Shaping a nanobody against a DUF1905 protein

An aspartate sits in a loop on the DUF1905 domain-containing protein from Sulfolobaceae, offering a negative charge at a binding site made mostly of beta strands. Here a nanobody aimed at that site is mutated, and each mutant is compared with the working design, the best one so far. All structures and binding effects described here are predicted by computer, and none has been measured.

The target, which may be one domain of the full protein, reads: MGLIEDLQRRIIIPEVKITKYSNGTFWIFIPERFKELIPKVAIAKLYIVNDKEEYLEVGEVHIVKANNKNKAVRLPKRLAYKWEELYSKKIQLILVLEKSF

The starting nanobody reads: QVQLQESGGGLVQAGGSLRLSCAASGTGTFVNSMGWYRQAPGKEREFVATINSFGRTKYADSVKGRFTISRDNAKNTVYLQMNSLKPEDTAVYYCAVKALLLGRRASVKDYWGQGTQVTVSS

Predicted complex (target, then binder):
């Protein structure tokens, strides 16, 4: 039966790093060259891929405006031990948009 | 579902070169790693080379310095440049892809091509 293929909007960001702040929060700033692909405010399912062929299903995240040029994602505190491991390493992001405004 | 299209095999004299290609297509996936395995008659399938989505490569000792793996992420295509071919490189070469299936519950799945024959005559 000819089911219409469900094409979820996926944004792959091939190289970023996690930013750690002194207050213990972790953020990813989305490179400016990808901002046209992302609505001003969005909710997405986030997957992180490392260079050891491992992936982490982070779950729902909110993509927010960090400043005039950049969008960012605050990483969940419940996984802080993972962010400490991944901090300052190159990672890849997969964002699957669930809601856009 | 990932489909793999292999090409580039054939017959070549020892010392010659061949370039294998494998294109991965499909929806709802992220192609994590791509690579090549080979199987000679009467032998077990053996690892040849892999390249991950970051471009990091691994090679079997038997092909280091002679084979080069590369990928074009925009086309989800992996290439194997085989130089200085030897009769012992004769085998069916299989493209292998590890893909993350995106969805409500993500999973990893391995996909294999149908294989392409490489024959190196002495």
């Amino acid at each position: 039966m000819g089911l219409i293929e469900d094409l979820q909007r996926r944004i792959i960001i091939p190289e970023v790093k996690i930013t750690k702040y002194s207050n213990g929060t972790f953020w990813i700033f989305i490179p400016e060259r990808f901002k046209e692909l992302i609505p001003k405010v969005a909710i997405a399912k986030l997957y992180i891929v490392n260079d050891k062929e491992e992936y982490l299903e982070v779950g729902e995240v909110h993509i927010v405006k960090a400043n005039n040029k950049n969008k960012a994602v605050r990483l969940p505190k419940r996984l802080a031990y993972k962010w400490e491991e991944l901090y300052s390493k190159k990672i890849q992001l997969i964002l699957v948009l669930e809601k856009s405004f | 579902q990932v489909q793999l299209q292999e090409s580039g095999g054939g017959l070549v004299q020892a010392g010659g070169s061949l370039r294998l290609s494998c294109a991965a297509s499909g929806t709802g996936t992220f192609v994590n790693s791509m690579g090549w395995y080979r199987q000679a008659p009467g032998k077990e399938r053996e690892f040849v080379a892999t390249i991950n989505s970051f471009g990091r490569t691994k090679y079997a000792d038997s092909v280091k310095g002679r084979f080069t793996i590369s990928r074009d992420n925009a086309k989800n295509t992996v290439y194997l440049q085989m130089n200085s071919l030897k009769p012992e490189d004769t085998a069916v070469y299989y493209c292998a892809v590890k893909a993350l299936l995106l969805g409500r519950r993500a999973s990893v799945k391995d996909y294999w091509g149908q294989g392409t024959q490489v024959t190196v005559s002495s």

Numbering runs sequentially along each chain and follows no antibody scheme. All three of the nanobody's binding loops reach the site. In CDR1, Phe30 rests on the target's Ile12, Val49 and Ile94. In CDR2, Arg56 forms a salt bridge with that aspartate, Asp51. CDR3 lies across the target's Tyr47 and Tyr55.

What does Arg105→Pro in CDR3 do to the starting design? The modelled interface deteriorates, so arginine stays. Arg105 only grazes the target's Glu57, yet the mutant has no reliable placement on the target. Proline removes a charge and restricts the backbone, but so faint a contact does not explain the result.

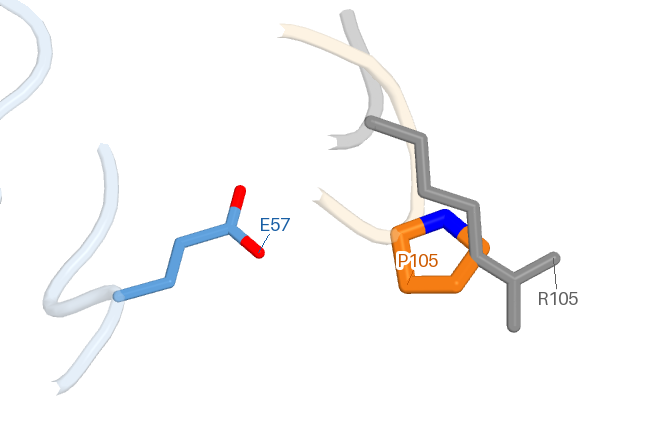
Arg105→Pro beside the target's Glu57, with the old side chain in gray, the new one in orange and the target in blue. Each close-up shows one of several predicted models, with close polar atoms joined by dashes; only those that persist from model to model count as bonds in the text.

How does Asn52→Trp in CDR2 fare alongside Gly103→Gln and Arg104→Trp in CDR3? Computed binding goes down, and the set is dropped. Asn52 hydrogen-bonds to the backbone of the target's Asp51 and leans on Glu53. The backbones of both CDR3 residues bond to the target's Lys45, and Gly103 also reaches Tyr47. The mutant's position is uncertain, perhaps because three larger side chains crowd these polar contacts.

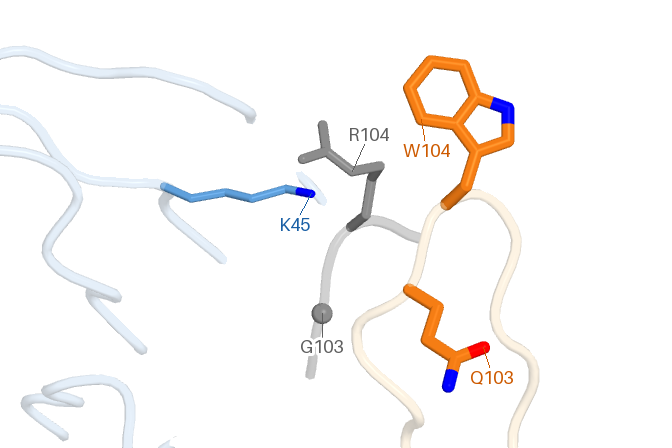
Gly103→Gln and Arg104→Trp near the target's Lys45, with the mutant laid onto the earlier pose.

What about Ser33→Thr, Phe54→Tyr and Leu102→Trp, one in each loop? The combination is predicted to be harmful and is not kept. Ser33 hydrogen-bonds to the target's Glu53, Phe54 nestles against target residues 49 to 51 and 90 to 92, and Leu102 covers the target's Tyr47 and Ile94. Each replacement adds bulk, and the model cannot place the mutant with confidence, though no single mutation can be blamed.

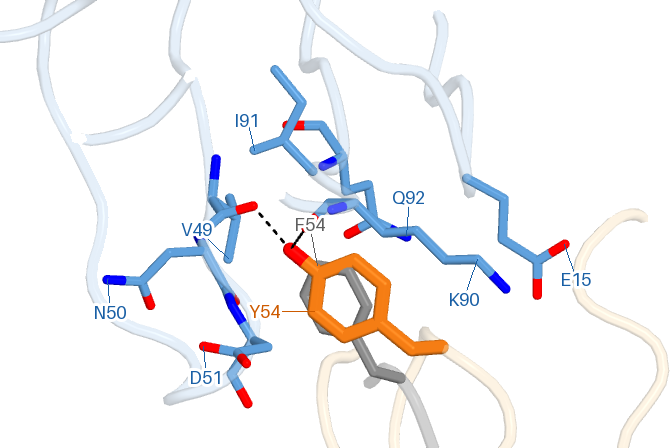
Phe54→Tyr among the target's Glu15, Val49, Asn50, Asp51, Lys90, Ile91 and Gln92.

Does Asp110→Pro, late in CDR3, make a difference? By the model, this mutant is less likely to bind, so aspartate remains. Asp110 has no lasting contact with the target, and lost contacts therefore cannot explain why the complex becomes uncertain. Proline may disturb the shape of the loop.

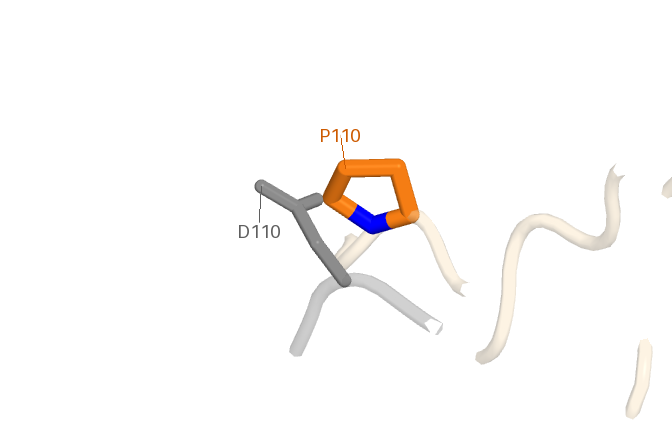
Asp110→Pro, with no target residue close enough to draw.

What happens with Gly28→Leu in CDR1? The modelled interface improves, and this mutant becomes the working design. Glycine just brushes the target's Arg10, whereas leucine makes light contact with Gln8 and Val96. A little nonpolar contact or a less flexible backbone could help, but these touches are too faint to settle the cause.

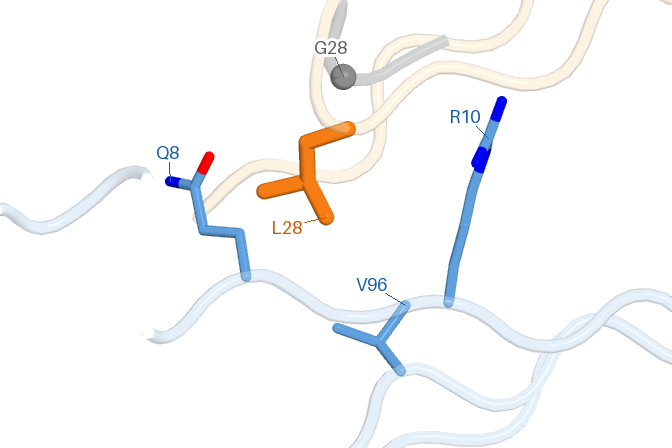
Gly28→Leu with the target's Gln8, Arg10 and Val96.

How does CDR2 respond to Ser53→Arg? Computed binding falls sharply, and serine is retained. Ser53 hydrogen-bonds to the target's Gln92 through both its backbone and its side chain. With arginine, no convincing bound arrangement emerges, which suggests that a long, charged side chain fits poorly where a small hydroxyl sits.

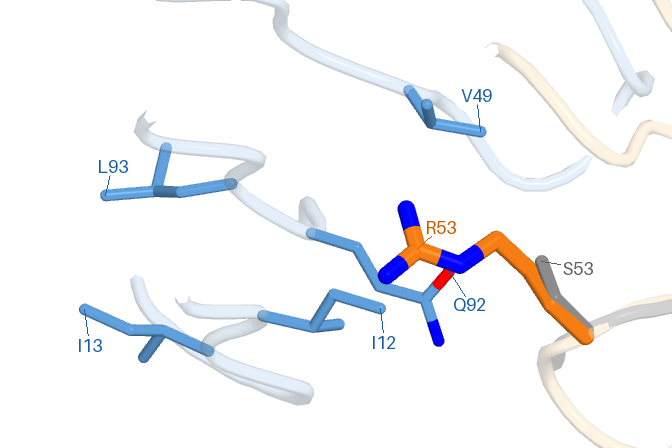
Ser53→Arg laid onto the earlier pose, with the target's Ile12, Ile13, Val49, Gln92 and Leu93.

What does Phe54→Tyr do on its own? It is predicted to be very harmful and is discarded. In the working design, this CDR2 ring presses against the target's Val49, Asn50, Asp51, Ile91 and Gln92. Tyrosine adds only a hydroxyl, yet the nanobody loses its well-defined position. That polar group may find neither room nor a hydrogen-bond partner.

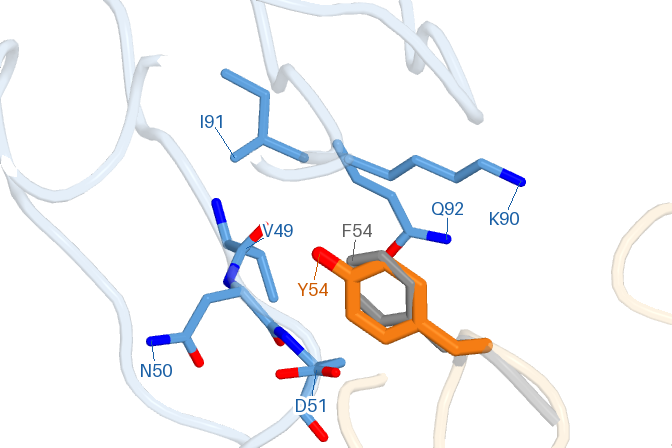
Phe54→Tyr overlaid on the earlier pose, with target residues including Val49, Ile91 and Gln92.

And if Phe30→Leu, Phe54→Asn and Leu102→Val shrink a side chain in every loop? The modelled interface deteriorates badly, so all three originals stay. Phe30 and Phe54 both cover the target's Val49, while Phe30 and Leu102 share its Ile94. The mutant cannot be placed reliably. Smaller side chains plausibly leave this hydrophobic surface poorly covered, although their separate effects are unknown.

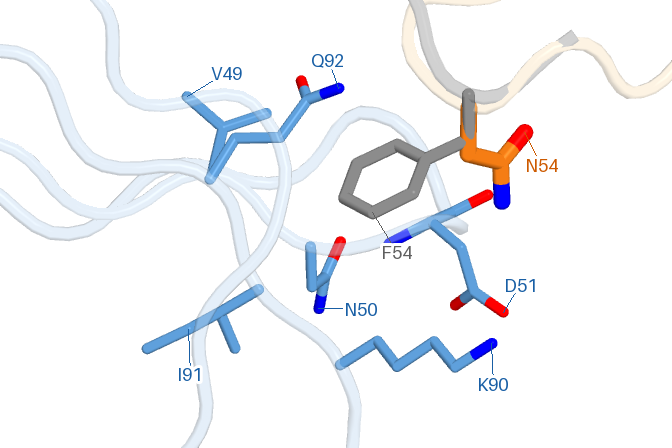
Phe54→Asn overlaid on the earlier pose, with target residues including Val49, Asp51 and Gln92.

What comes of Asn32→Asp in CDR1? The model makes this mutant far less likely to bind, and it is set aside. Asn32 lies against the target's Glu53 and hydrogen-bonds to its backbone, while the aspartate version finds no dependable fit. Aspartate has nearly the same shape, but it lacks the amide's hydrogen-bond donor and brings a negative charge that Glu53 probably repels.

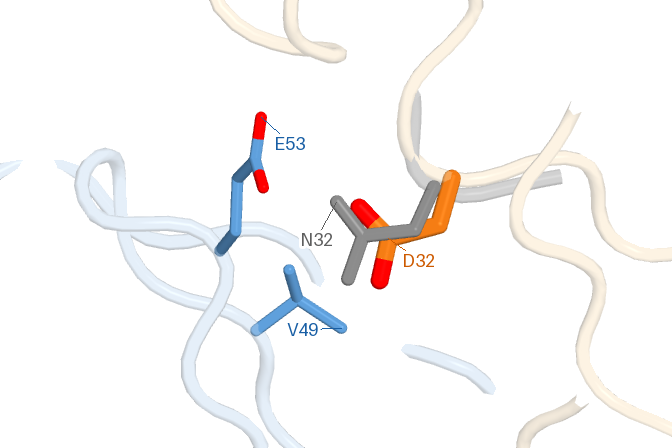
Asn32→Asp laid onto the earlier pose, beside the target's Val49 and Glu53.

How do Leu28→Phe and Phe30→Tyr in CDR1 combine with Arg56→His in CDR2? Computed binding drops steeply, and none is carried forward. The mutations enlarge a lightly touching residue, add a hydroxyl at the target's hydrophobic Ile12, Val49 and Ile94, and replace the partner of its Asp51 with a shorter, mostly neutral side chain. Any of these could account for the poorly defined complex.

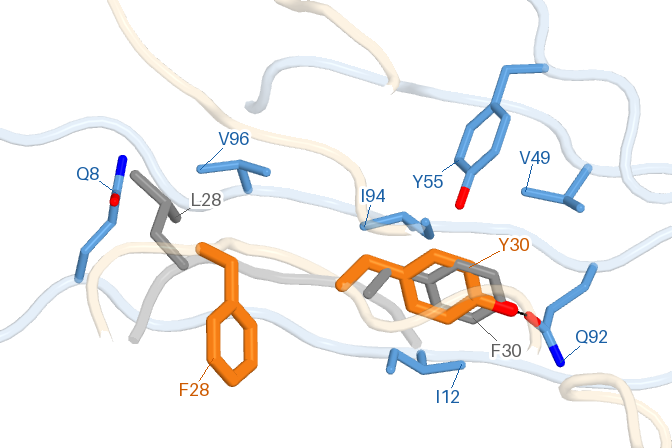
Phe30→Tyr and Leu28→Phe, with target residues including Gln8, Ile12, Val49, Ile94 and Val96.

What is the effect of Leu28→Thr alone? It is predicted to be strongly harmful, so leucine stays. Leu28 only skims the target's Gln8 and Val96, yet threonine leaves the model unsure where the nanobody sits. The contacts do not explain so large a loss; threonine's branching next to the backbone may alter CDR1's shape.

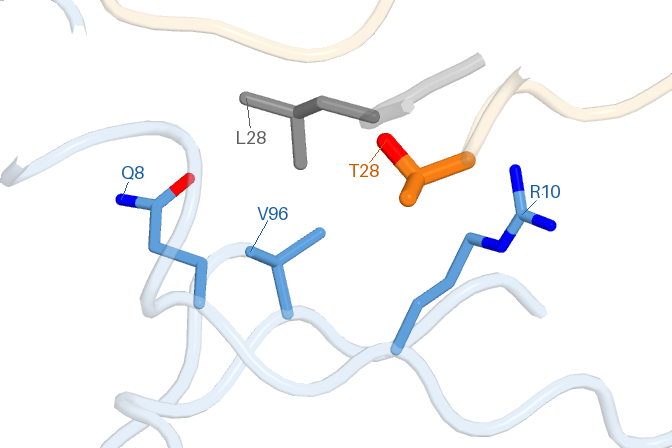
Leu28→Thr with the target's Gln8, Arg10 and Val96.

What does Arg105→Pro do with Leu28 in place? Computed binding goes up, and proline joins the working design. Here Arg105 has no steady partner, while Pro105 lightly touches the target's Glu57. The backbone hydrogen bond from the nanobody's Arg104 to the target's Lys45 is lost, so the contacts offer no clear reason for the gain. The same mutation is unfavorable in the starting design, which shows that its predicted effect depends on the surrounding sequence.

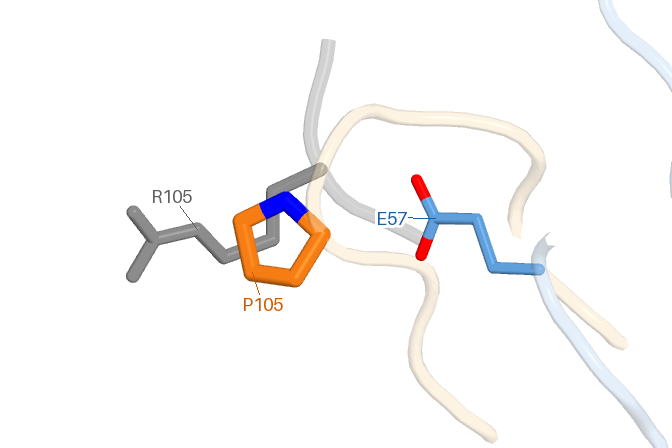
Arg105→Pro next to the target's Glu57.

Where do Ser33→Asn, Phe54→Ser and Pro105→Ser lead? The modelled interface deteriorates severely, and the working design stands. Ser33 and Pro105 make only glancing contact with the target's Glu53 and Glu57, respectively, whereas Phe54 is broadly packed. Losing that ring is a plausible reason why the mutant has no settled position, but it is not tested separately here.

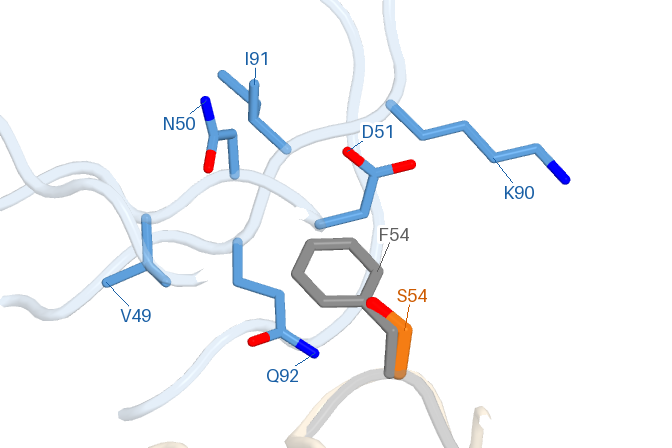
Phe54→Ser overlaid on the earlier pose, with target residues including Val49, Asn50 and Ile91.

How does Phe54→Met compare? This mutant is much less likely to bind, by the model, and phenylalanine is kept. The ring's packing around the target's Val49, Ile91 and Gln92 gives way to an uncertain complex. Methionine is hydrophobic too, but slim and flexible, so this patch appears to need a flat, rigid shape as well.

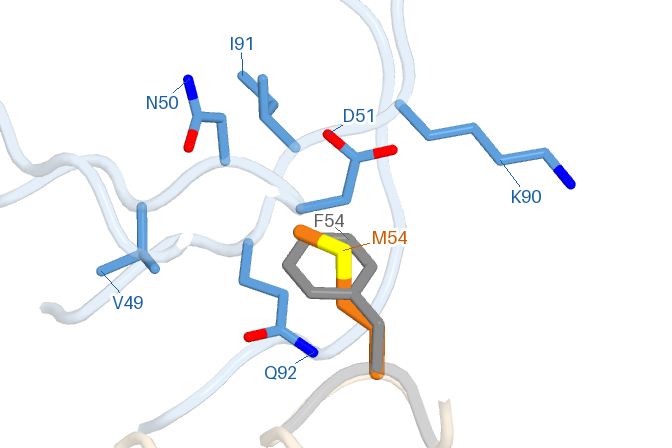
Phe54→Met overlaid on the earlier pose, with target residues including Val49, Ile91 and Gln92.

What if CDR1 takes Thr29→Ile, Val31→Ile and Asn32→Leu? Together they are predicted to be helpful, and all three enter the working design. Position 29 keeps its backbone hydrogen bond to the target's Arg10, and position 31 still has no steady contact. Position 32 shifts its packing from the target's Glu53 to Val49, a natural partner for leucine, while the nanobody's Leu28 loosens against the target's Gln8. The new hydrophobic contact may explain the gain, but no mutant isolates it.

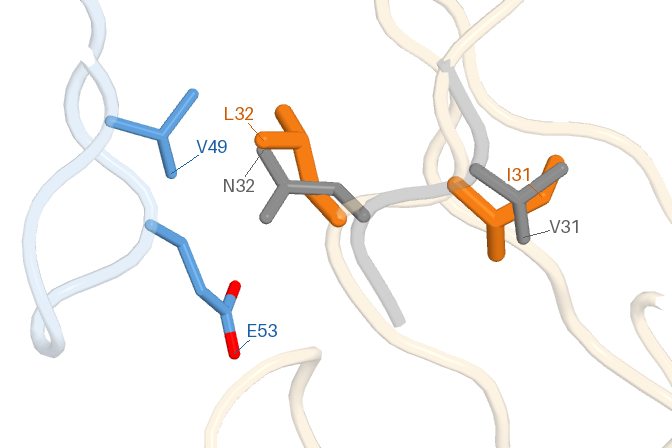
Asn32→Leu and Val31→Ile with the target's Val49 and Glu53.

What follows from the CDR1 reversions Leu28→Gly and Ile29→Thr, plus Asp110→Ile in CDR3? Computed binding is about unchanged, so the working design stays as it is. Gly28 gives up the faint contacts with the target's Gln8 and Val96, Thr29 keeps the backbone bond to its Arg10, and position 110 remains without a steady partner. The nanobody's Ser33 gains a hydrogen bond to the target's Glu53. These side chains may matter little in this setting, or their effects may cancel.

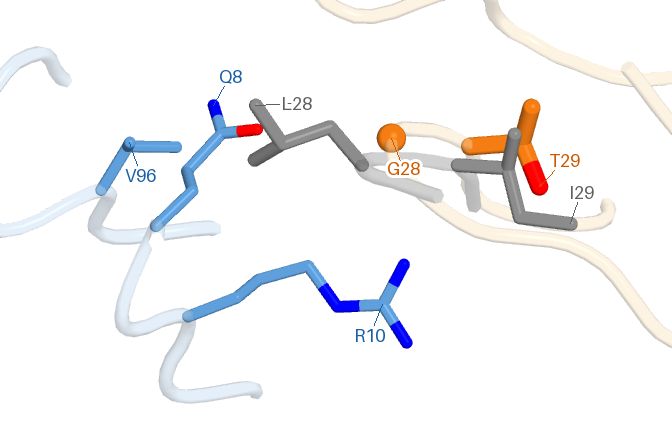
Ile29→Thr and Leu28→Gly with the target's Gln8, Arg10 and Val96.

What does Ser53→Phe do in CDR2? The modelled interface deteriorates greatly, and the mutation is rejected. The new ring rests on the target's Gln92, but serine's hydrogen bonds to that residue disappear. The nanobody's Leu32 and Phe54 both lose the target's Val49, and Phe54 also loses Ile91, while Leu102 gains contact with its Val96. The bulky ring seems to push its neighbors out of place.

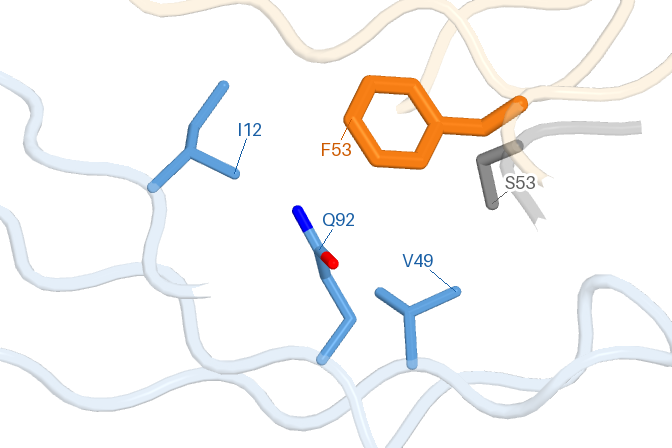
Ser53→Phe with the target's Ile12, Val49 and Gln92.

How does Ser53→Thr fare? Computed binding goes down, and serine stays. Threonine preserves the backbone and side-chain hydrogen bonds to the target's Gln92 and even packs against it, but the nanobody's Phe54 loses contact with the target's Val49. One extra methyl group may be enough to nudge the adjacent ring.

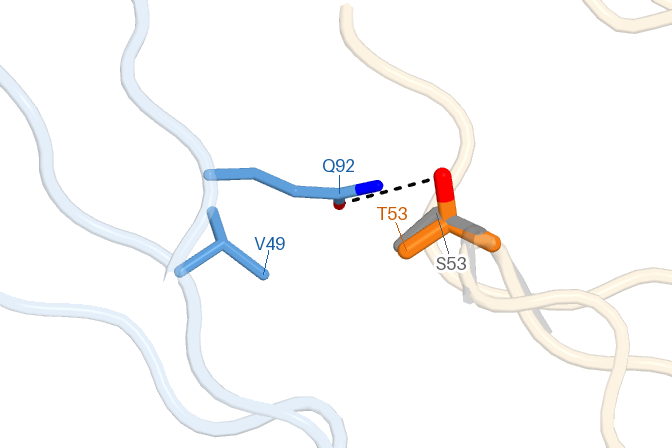
Ser53→Thr with the target's Val49 and Gln92.

The best design overall carries Gly28→Leu, Thr29→Ile, Val31→Ile, Asn32→Leu and Arg105→Pro. Its interface is confidently modelled and predicted to be far better than the starting one. Its sequence is: QVQLQESGGGLVQAGGSLRLSCAASGTLIFILSMGWYRQAPGKEREFVATINSFGRTKYADSVKGRFTISRDNAKNTVYLQMNSLKPEDTAVYYCAVKALLLGRPASVKDYWGQGTQVTVSS

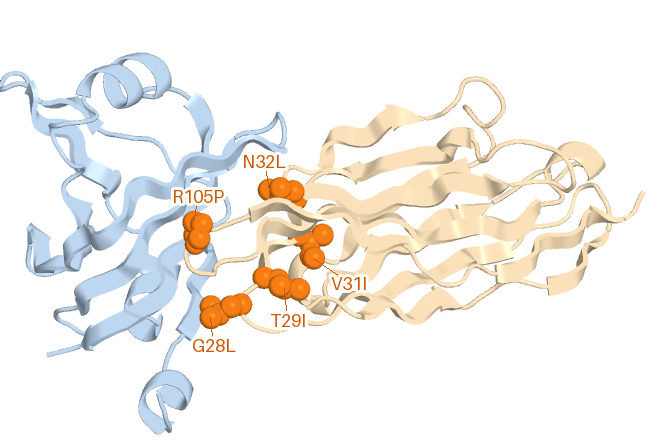
The final complex, with the target in pale blue, the nanobody in pale orange and the side chains that differ from the start as orange spheres.

For this target, the predictions favor a binder that covers the hydrophobic strand surface around Ile12, Val49 and Ile94. The nanobody does so with Phe30, Leu32, Phe54 and Leu102. The clearest preferences lie in CDR2: a plain aromatic ring at 54, where neither tyrosine nor methionine substitutes, and a small serine at 53 to hydrogen-bond with the target's Gln92.

Around that core, the modelled nanobody meets the target's acids with positive charge, pairing Arg56 with Asp51 and Lys98 with Glu53, while Asn52 bonds to the backbone of Asp51. Its nonpolar Leu100, Ala106 and Val108 gather on the target's Tyr55. None of these contacts is tested alone.

The predictions argue against extra bulk at nanobody position 53, a negative charge at 32, threonine at 28, proline at 110, and shrinking the core side chains together. They favor Leu28 and Pro105 in particular settings, so such lightly touching positions are best judged again whenever the rest of the binder changes.